Substitutions in a minibinder against archaeal Gar1

The surface this binder covers is a strand and its neighboring loops on Gar1, an archaeal protein of the H/ACA RNA-protein complex. It mixes hydrophobic side chains with a few charged ones. The 92-residue binder lays its fourth strand alongside the target's strand, while its first two helices meet the loops. All structures and outcomes here are predictions from a model, and none has been checked by experiment.

Target sequence: MKFSKCFYRRNLLKALGNQSQITKTRHLLIRSRTLPEIYSAIVTEDRRKVGQVMDIIGPVMDPHILVKPTPQVLKNPELVEGKELFEMPSRPRRKRKWKKER

Starting binder: GDEELKRRLLELLRRVIRNAPEGMRRELRAFIEDIERAGDLASAFGLRILERRGDIVVIALPHRDFIYIFVIEVRGGRLTPLEVYVRRRPPQ

Folding the sequences together gives this model.
């Protein structure tokens, strides 16, 4: 029996759900209770990029993620239709405190 | 006045926090606390009026990573906040 390997993974994907649609304005809109960081990459489970977060909008109780999709997704919406979508984790670079300026 | 606006906004925020997503609840709690401590919402948050149309006033209050947008009905000086929306603030 393998123990949960996700405990040891350092860059797990953050699930946003599978409730998405392409809008008339050529954006991917994802209904999610999990809120990604602005400009984060949105990927499928196999880590293929489908777009970049541009905004979070909507009622406070029912937020939606506005994503600028890749050209491939615009051409082939089936790449996202019904698919679980994820935020690719982004680690901000740590600012090293080598020396304080005076 | 500004005290009535604070009270009415707090009433709405306390209602919506119960069903907000987990991440929003933490942000809303911090927002509520800062509204309670503020002497003047305009100077504390940079309140902006986005729209005035008939009995409806739409205002924006930036706080941390978000902009909170309130739709408020104003009749005879009475303020009734109807809804609060969120937008994410772009990083600086």
């Amino acid at each position: 029996m393998k123990f949960s390997k996700c405990f040891y993974r350092r860059n797990l994907l953050k699930a946003l759900g599978n409730q998405s649609q392409i809008t008339k304005t050529r954006h991917l809109l994802i209904r999610s209770r999990t809120l990604p960081e602005i400009y984060s990459a949105i990927v499928t489970e196999d880590r293929r990029k489908v777009g970049q977060v541009m905004d979070i909008i909507g009622p406070v109780m029912d937020p939606h993620i506005l994503v600028k999709p890749t050209p491939q997704v615009l051409k082939n919406p089936e790449l996202v239709e019904g698919k679980e979508l994820f935020e690719m984790p982004s680690r901000p670079r740590r600012k090293r405190k080598w020396k304080k300026e005076r | 006045g500004d005290e009535e606006l604070k009270r009415r906004l707090l009433e709405l925020l306390r209602r919506v926090i119960r069903n907000a997503p987990e991440g929003m609840r933490r942000e809303l709690r911090a927002f509520i606390e800062d509204i309670e401590r503020a002497g003047d919402l305009a100077s504390a948050f940079g309140l902006r009026i986005l729209e005035r149309r008939g009995d409806i006033v739409v205002i924006a209050l930036p706080h941390r990573d978000f902009i909170y947008i309130f739709v408020i009905e104003v009749r005879g000086g009475r303020l009734t906040p109807l809804e609060v929306y969120v937008r994410r603030r772009p990083p600086q």

Target residues are always marked "target" or "Gar1"; all others belong to the binder. Each mutant is compared with the parent, the best design so far.

1. The first mutant changes Y to W at position 68 and V to Y at 86. Y68 grazes target V60, while V86 rests on it and pairs its backbone with target G58. The mutant is inferior by the score and is dropped. It cannot be placed reliably on Gar1, perhaps because larger rings crowd the paired strands.

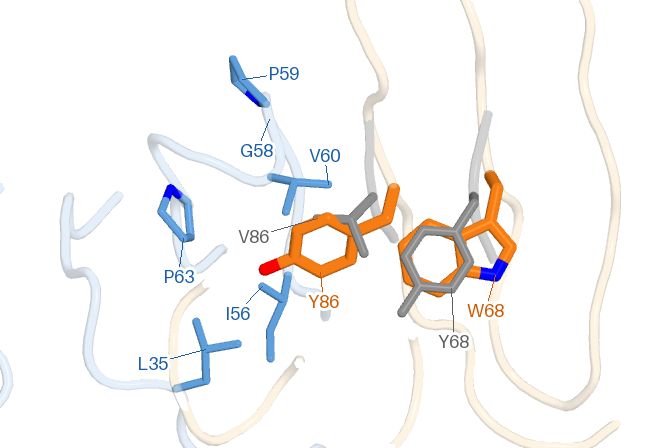
V to Y at 86 and Y to W at 68, with old side chains gray, new ones orange, and target residues including G58 and V60 blue. Each close-up shows one of several predicted models, with close polar atoms joined by dashes; a bond that most other predictions lack is treated as absent in the text.

2. This mutant combines L to M at position 28, E to R at 83, V to S at 86 and R to I at 88. L28 and V86 touch target V60, E83 brushes target P59, and R88 meets Gar1's I38, D55 and I56. Predicted binding is worse, so the parent stays. No dependable pose emerges, and the four effects cannot be separated.

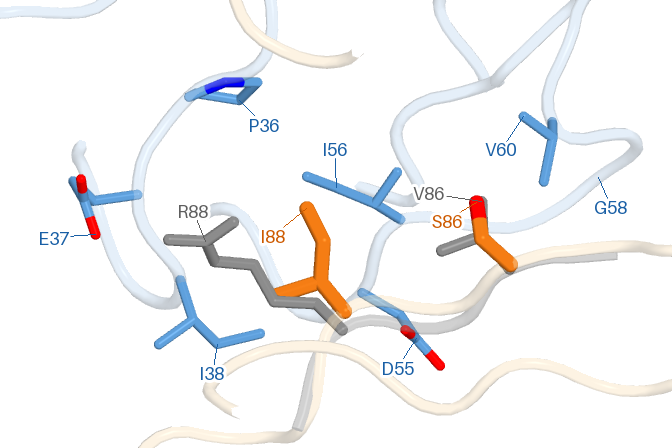
V to S at 86 and R to I at 88, overlaid on the parent's pose near target I38, D55 and V60.

3. Next come G to A at position 23 and R to A at 88. G23 has no lasting contact; R88 lies against target I38 and hydrogen-bonds through its backbone to target D55 and I56. Far superior by the score, this mutant becomes the parent. A23 touches target L35, A88 keeps the backbone bonds while nestling against target D55 and I56, and F66 reaches target I56. A small residue at 88 may allow closer seating, though A23 could also contribute.

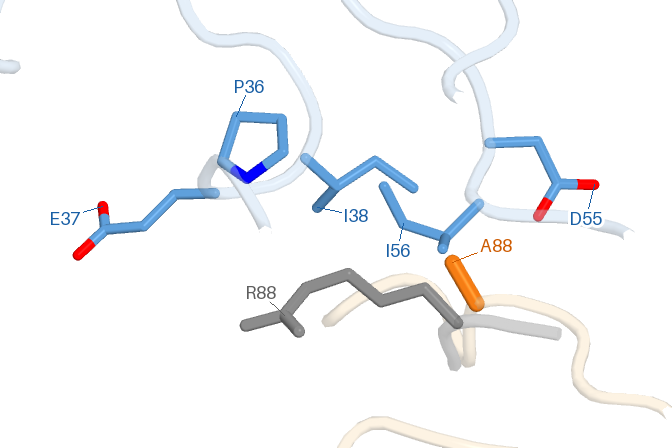
R to A at 88, beside target I38, D55 and I56.

4. The substitutions are P to R at position 21 and M to W at 24. P21 sits against Gar1's R33, M61 and P63, and M24 against its L35 and V60. The mutant is predicted to bind far worse and is set aside. Its placement is uncertain; target R33 may repel the arginine, or tryptophan may not fit.

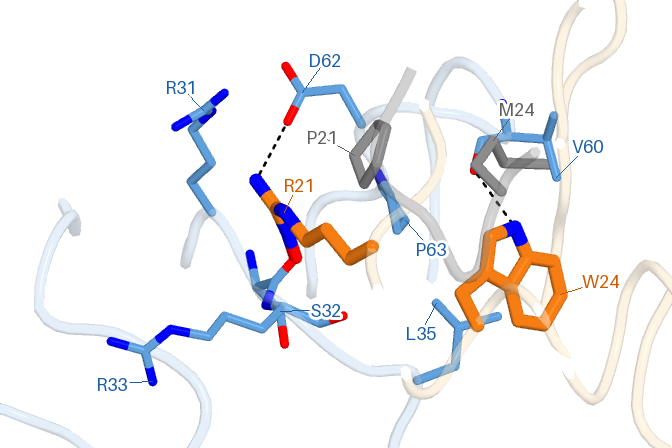
P to R at 21 and M to W at 24, near target R33, L35 and P63.

5. Here the changes are N to S at position 19, which skims target M61, and D to R at 65, a loop position without a steady partner. Predicted binding is better, and both are carried forward. S19 settles against target M61, while R65 forms a salt bridge with target E37 and hydrogen-bonds to the backbone of target P36. Replacing a negative charge with a positive one beside a glutamate plausibly helps, although it is not tested alone.

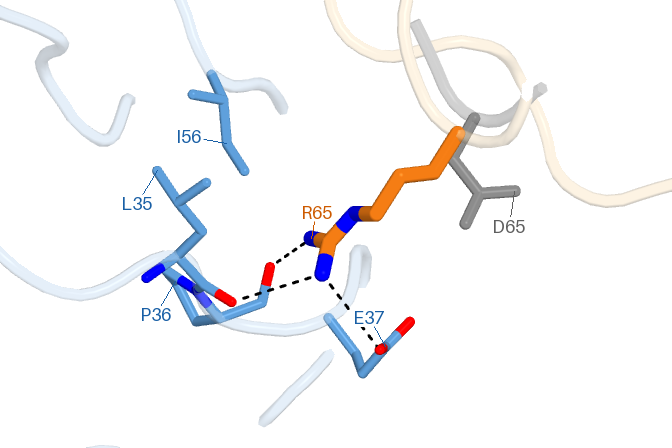
D to R at 65, beside target P36 and E37.

6. Two strand residues off the interface change: I to V at position 49 and T to I at 80. The score is essentially level, and the parent is retained. Neither new side chain engages Gar1, which probably explains the indifference.

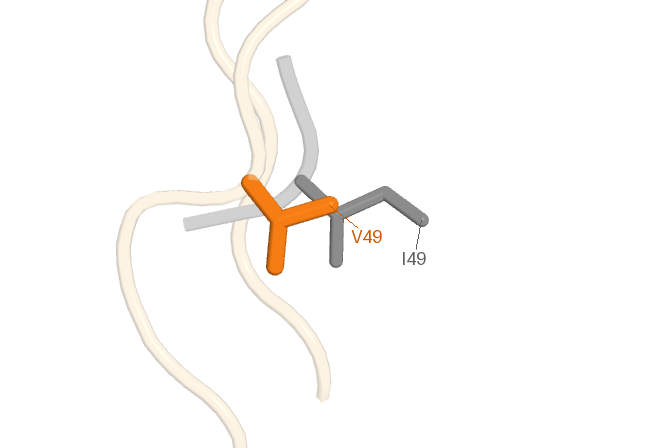
I to V at 49, with no target residue close enough to draw.

7. This mutant takes A to R at position 42, in the third helix, and F to W at 70, in the third strand. Neither old residue holds a target contact. Predicted binding is about the same, so neither substitution is kept. The new residues also stay clear of Gar1, and an added contact between A20 and target M61 brings no evident benefit.

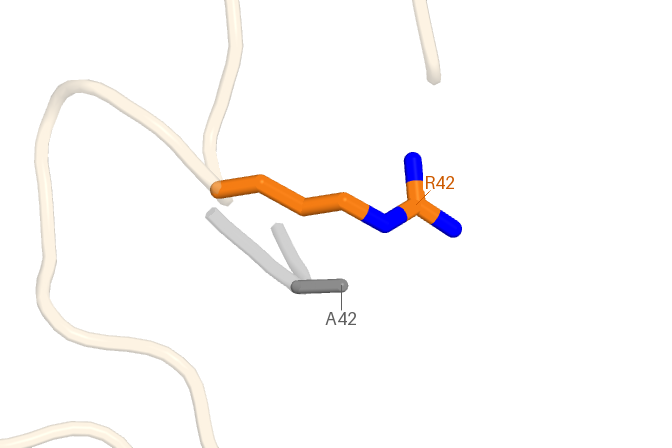
A to R at 42, with no target residue within drawing range.

8. S to P at position 43 accompanies A to R at 88. S43 is off the interface, while A88 touches target I38 and D55. By the score the result is far inferior, and it is discarded. R88 preserves alanine's contacts, but R65 loses its bond to target P36 and F66 leaves target L35. The long arginine may displace these neighbors, or proline may distort the third helix.

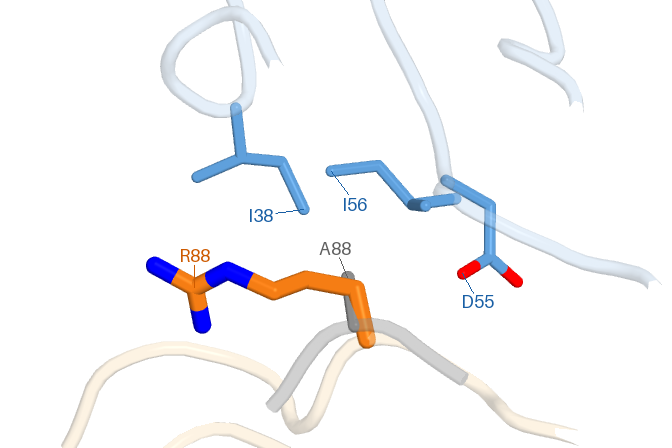
A to R at 88, beside target I38, D55 and I56.

9. The next pair is R to H at position 65 and V to L at 84. R65 engages target P36 and E37; V84 meets target V60 through both backbone and side chain. The mutant is predicted to bind far worse, leaving the parent in place. L84 keeps valine's contacts, but H65 loses both partners, and F66 and Y68 slip off target L35 and V60. Histidine, shorter and mostly neutral, is the likelier cause.

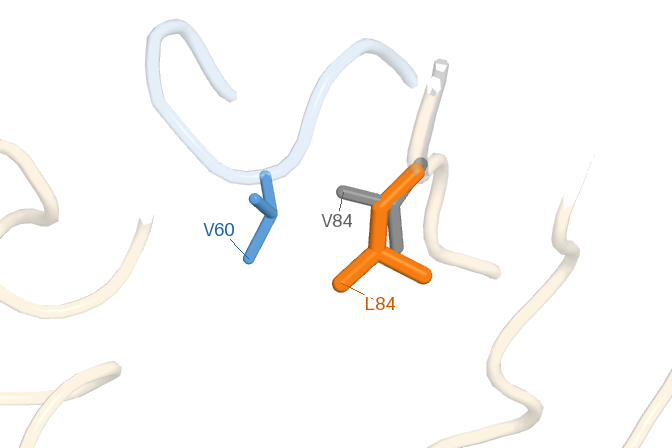
V to L at 84, beside target V60.

10. This mutant has A to W at position 20 and R to K at 87. A20 lightly touches target V60 and M61; R87 forms a salt bridge with target D55 and lies along target I57. It is inferior by the score and is not kept. W20 finds no steady partner, and K87 retains only the salt bridge. P21 and V86 also shed contacts, suggesting a looser fit.

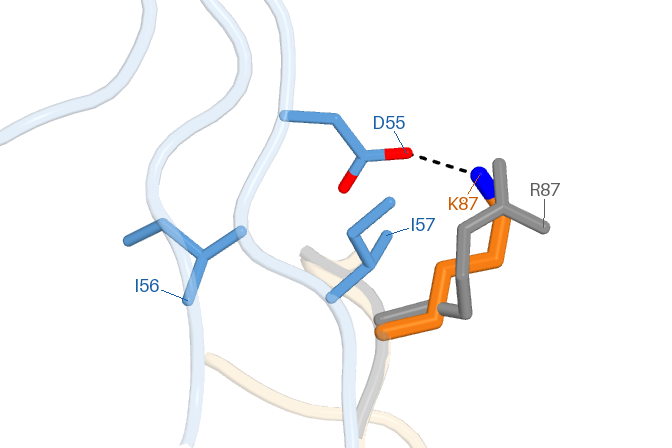
R to K at 87, near target D55 and I57.

11. The changes are Y to S at position 68, which now rests on target V60, and R to G at 87, the partner of target D55 and I57. Predicted binding is far worse, and the parent stands. No trustworthy pose results. Both substitutions remove packing surface, and glycine may also loosen the pairing strand.

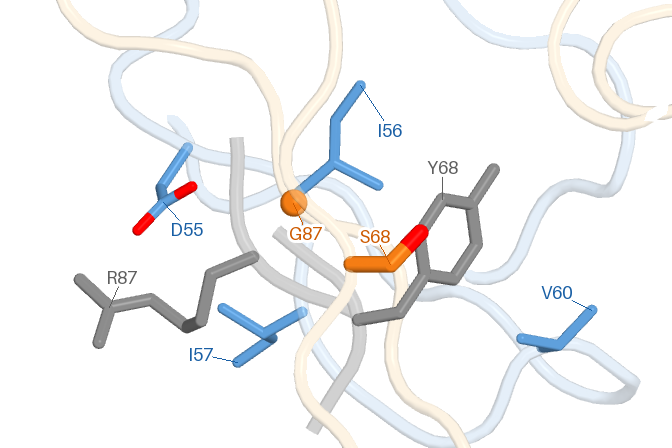
R to G at 87 and Y to S at 68, near target D55, I57 and V60.

12. Four substitutions arrive together: A to P at position 30, E to R at 33, V to L at 86 and R to A at 89. Only V86 has steady contacts, with Gar1's I56, I57 and G58. The mutant is superior by the score, and all four pass into the new parent. L86 keeps the backbone bond and spreads over target I57, G58 and V60. Leucine's longer reach is the likeliest explanation, though the other three could act indirectly.

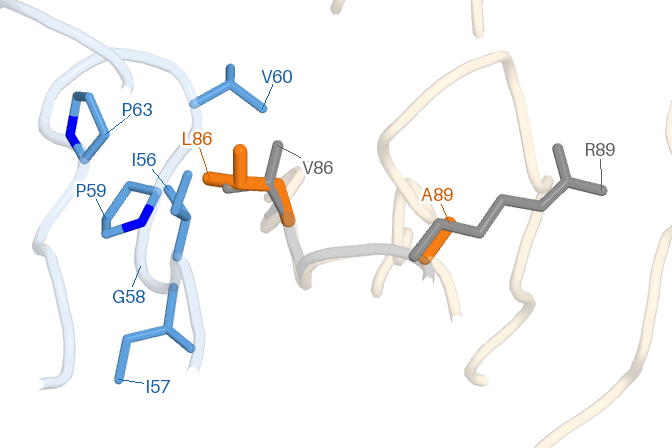
V to L at 86 and R to A at 89, with target I57, G58 and V60.

13. P to N at position 21 is paired with Y to L at 68. P21 fits against Gar1's R33, M61 and P63, and Y68 against its V60. The score is far inferior, so the parent continues. N21 trades its packing for a hydrogen bond to the backbone of target R33, and L68 hardly reaches target V60. The polar bond apparently cannot make up for the lost nonpolar contact.

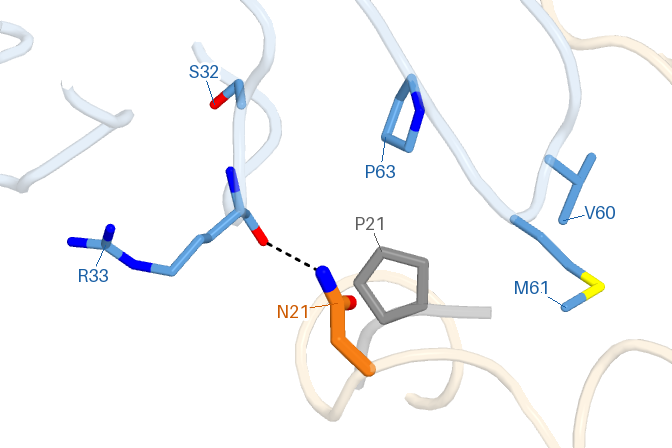
P to N at 21, near target R33, M61 and P63.

14. This mutant carries F to Y at position 66, V to I at 84, L to S at 86 and A to R at 88. F66 touches target L35 and I56, while the other three follow Gar1 from D55 to V60. It is predicted to bind far worse and is dropped. The strand's backbone bonds survive, but S86 loses leucine's packing, Y66 leaves target L35, and R65 again loses target P36. A new salt bridge from R88 to target E37 seems insufficient compensation.

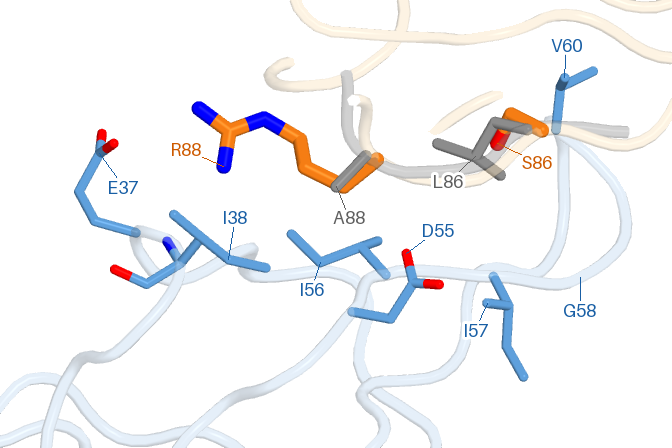
A to R at 88 and L to S at 86, near target E37, D55 and I57.

15. The substitutions are P to R at position 62, R to N at 65, Y to F at 68 and L to V at 86. P62 has no steady partner, R65 holds target P36 and E37, and Y68 and L86 share target V60. Inferior by the score, the mutant is set aside. F68 still touches target V60, but V86 does not, and neither R62 nor N65 engages Gar1. The lost salt bridge and reduced packing probably both matter.

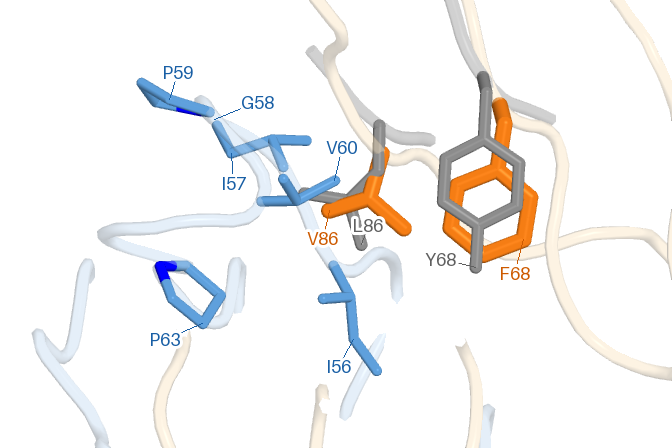
L to V at 86 and Y to F at 68, near target I57 and V60.

16. This mutant makes A to R at position 20, L to T at 28, Y to Q at 85 and L to H at 86. A20 touches target M61, L28 target V60, Y85 target G58 and P59, and L86 target I57, G58 and V60. Predicted binding is far worse, and the parent remains. No convincing placement is found, plausibly because polar side chains now face a hydrophobic patch.

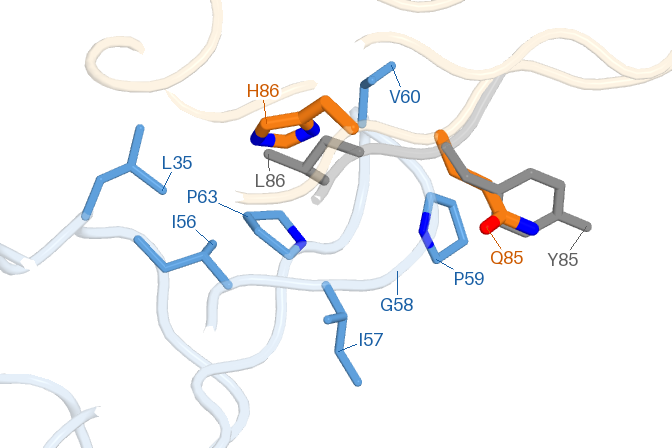
L to H at 86 and Y to Q at 85, overlaid on the parent's pose near target G58, P59 and V60.

The best design is mutant 12, which also inherits the substitutions of mutants 3 and 5. Its interface is modelled with confidence, and it is predicted to bind far better than the starting binder.

Final binder: GDEELKRRLLELLRRVIRSAPEAMRRELRPFIRDIERAGDLASAFGLRILERRGDIVVIALPHRRFIYIFVIEVRGGRLTPLEVYLRAAPPQ

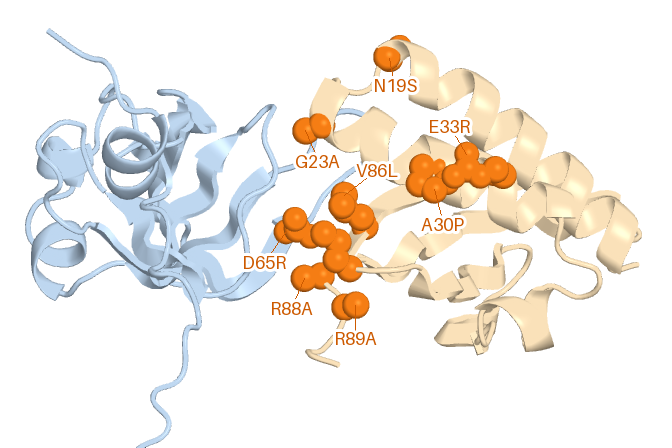
The whole final complex, with Gar1 pale blue, the binder pale orange, and side chains that differ from the start as orange spheres.

The predictions favor a binder strand whose positions 84, 86 and 88 pair their backbones with Gar1's V60, G58 and I56. Since substitutions always come in groups, the side-chain preferences are inferences: alanine at 88, leucine at 86, and Y85 and R87 lying along the target between its I57 and P59. Around target V60, the favored design keeps a largely hydrophobic cluster of V16, M24, L28, Y68, V84 and L86. Proline at 21 fits against target M61 and P63, A23 and F66 cover target L35, and arginine at 65 supplies a long, positive side chain for target E37.

The predictions disfavor arginine at 88, polar or aromatic residues at 86, replacement of P21 or R65, and much larger or smaller side chains around target V60. Mutants that change only positions away from the interface show no predicted gain.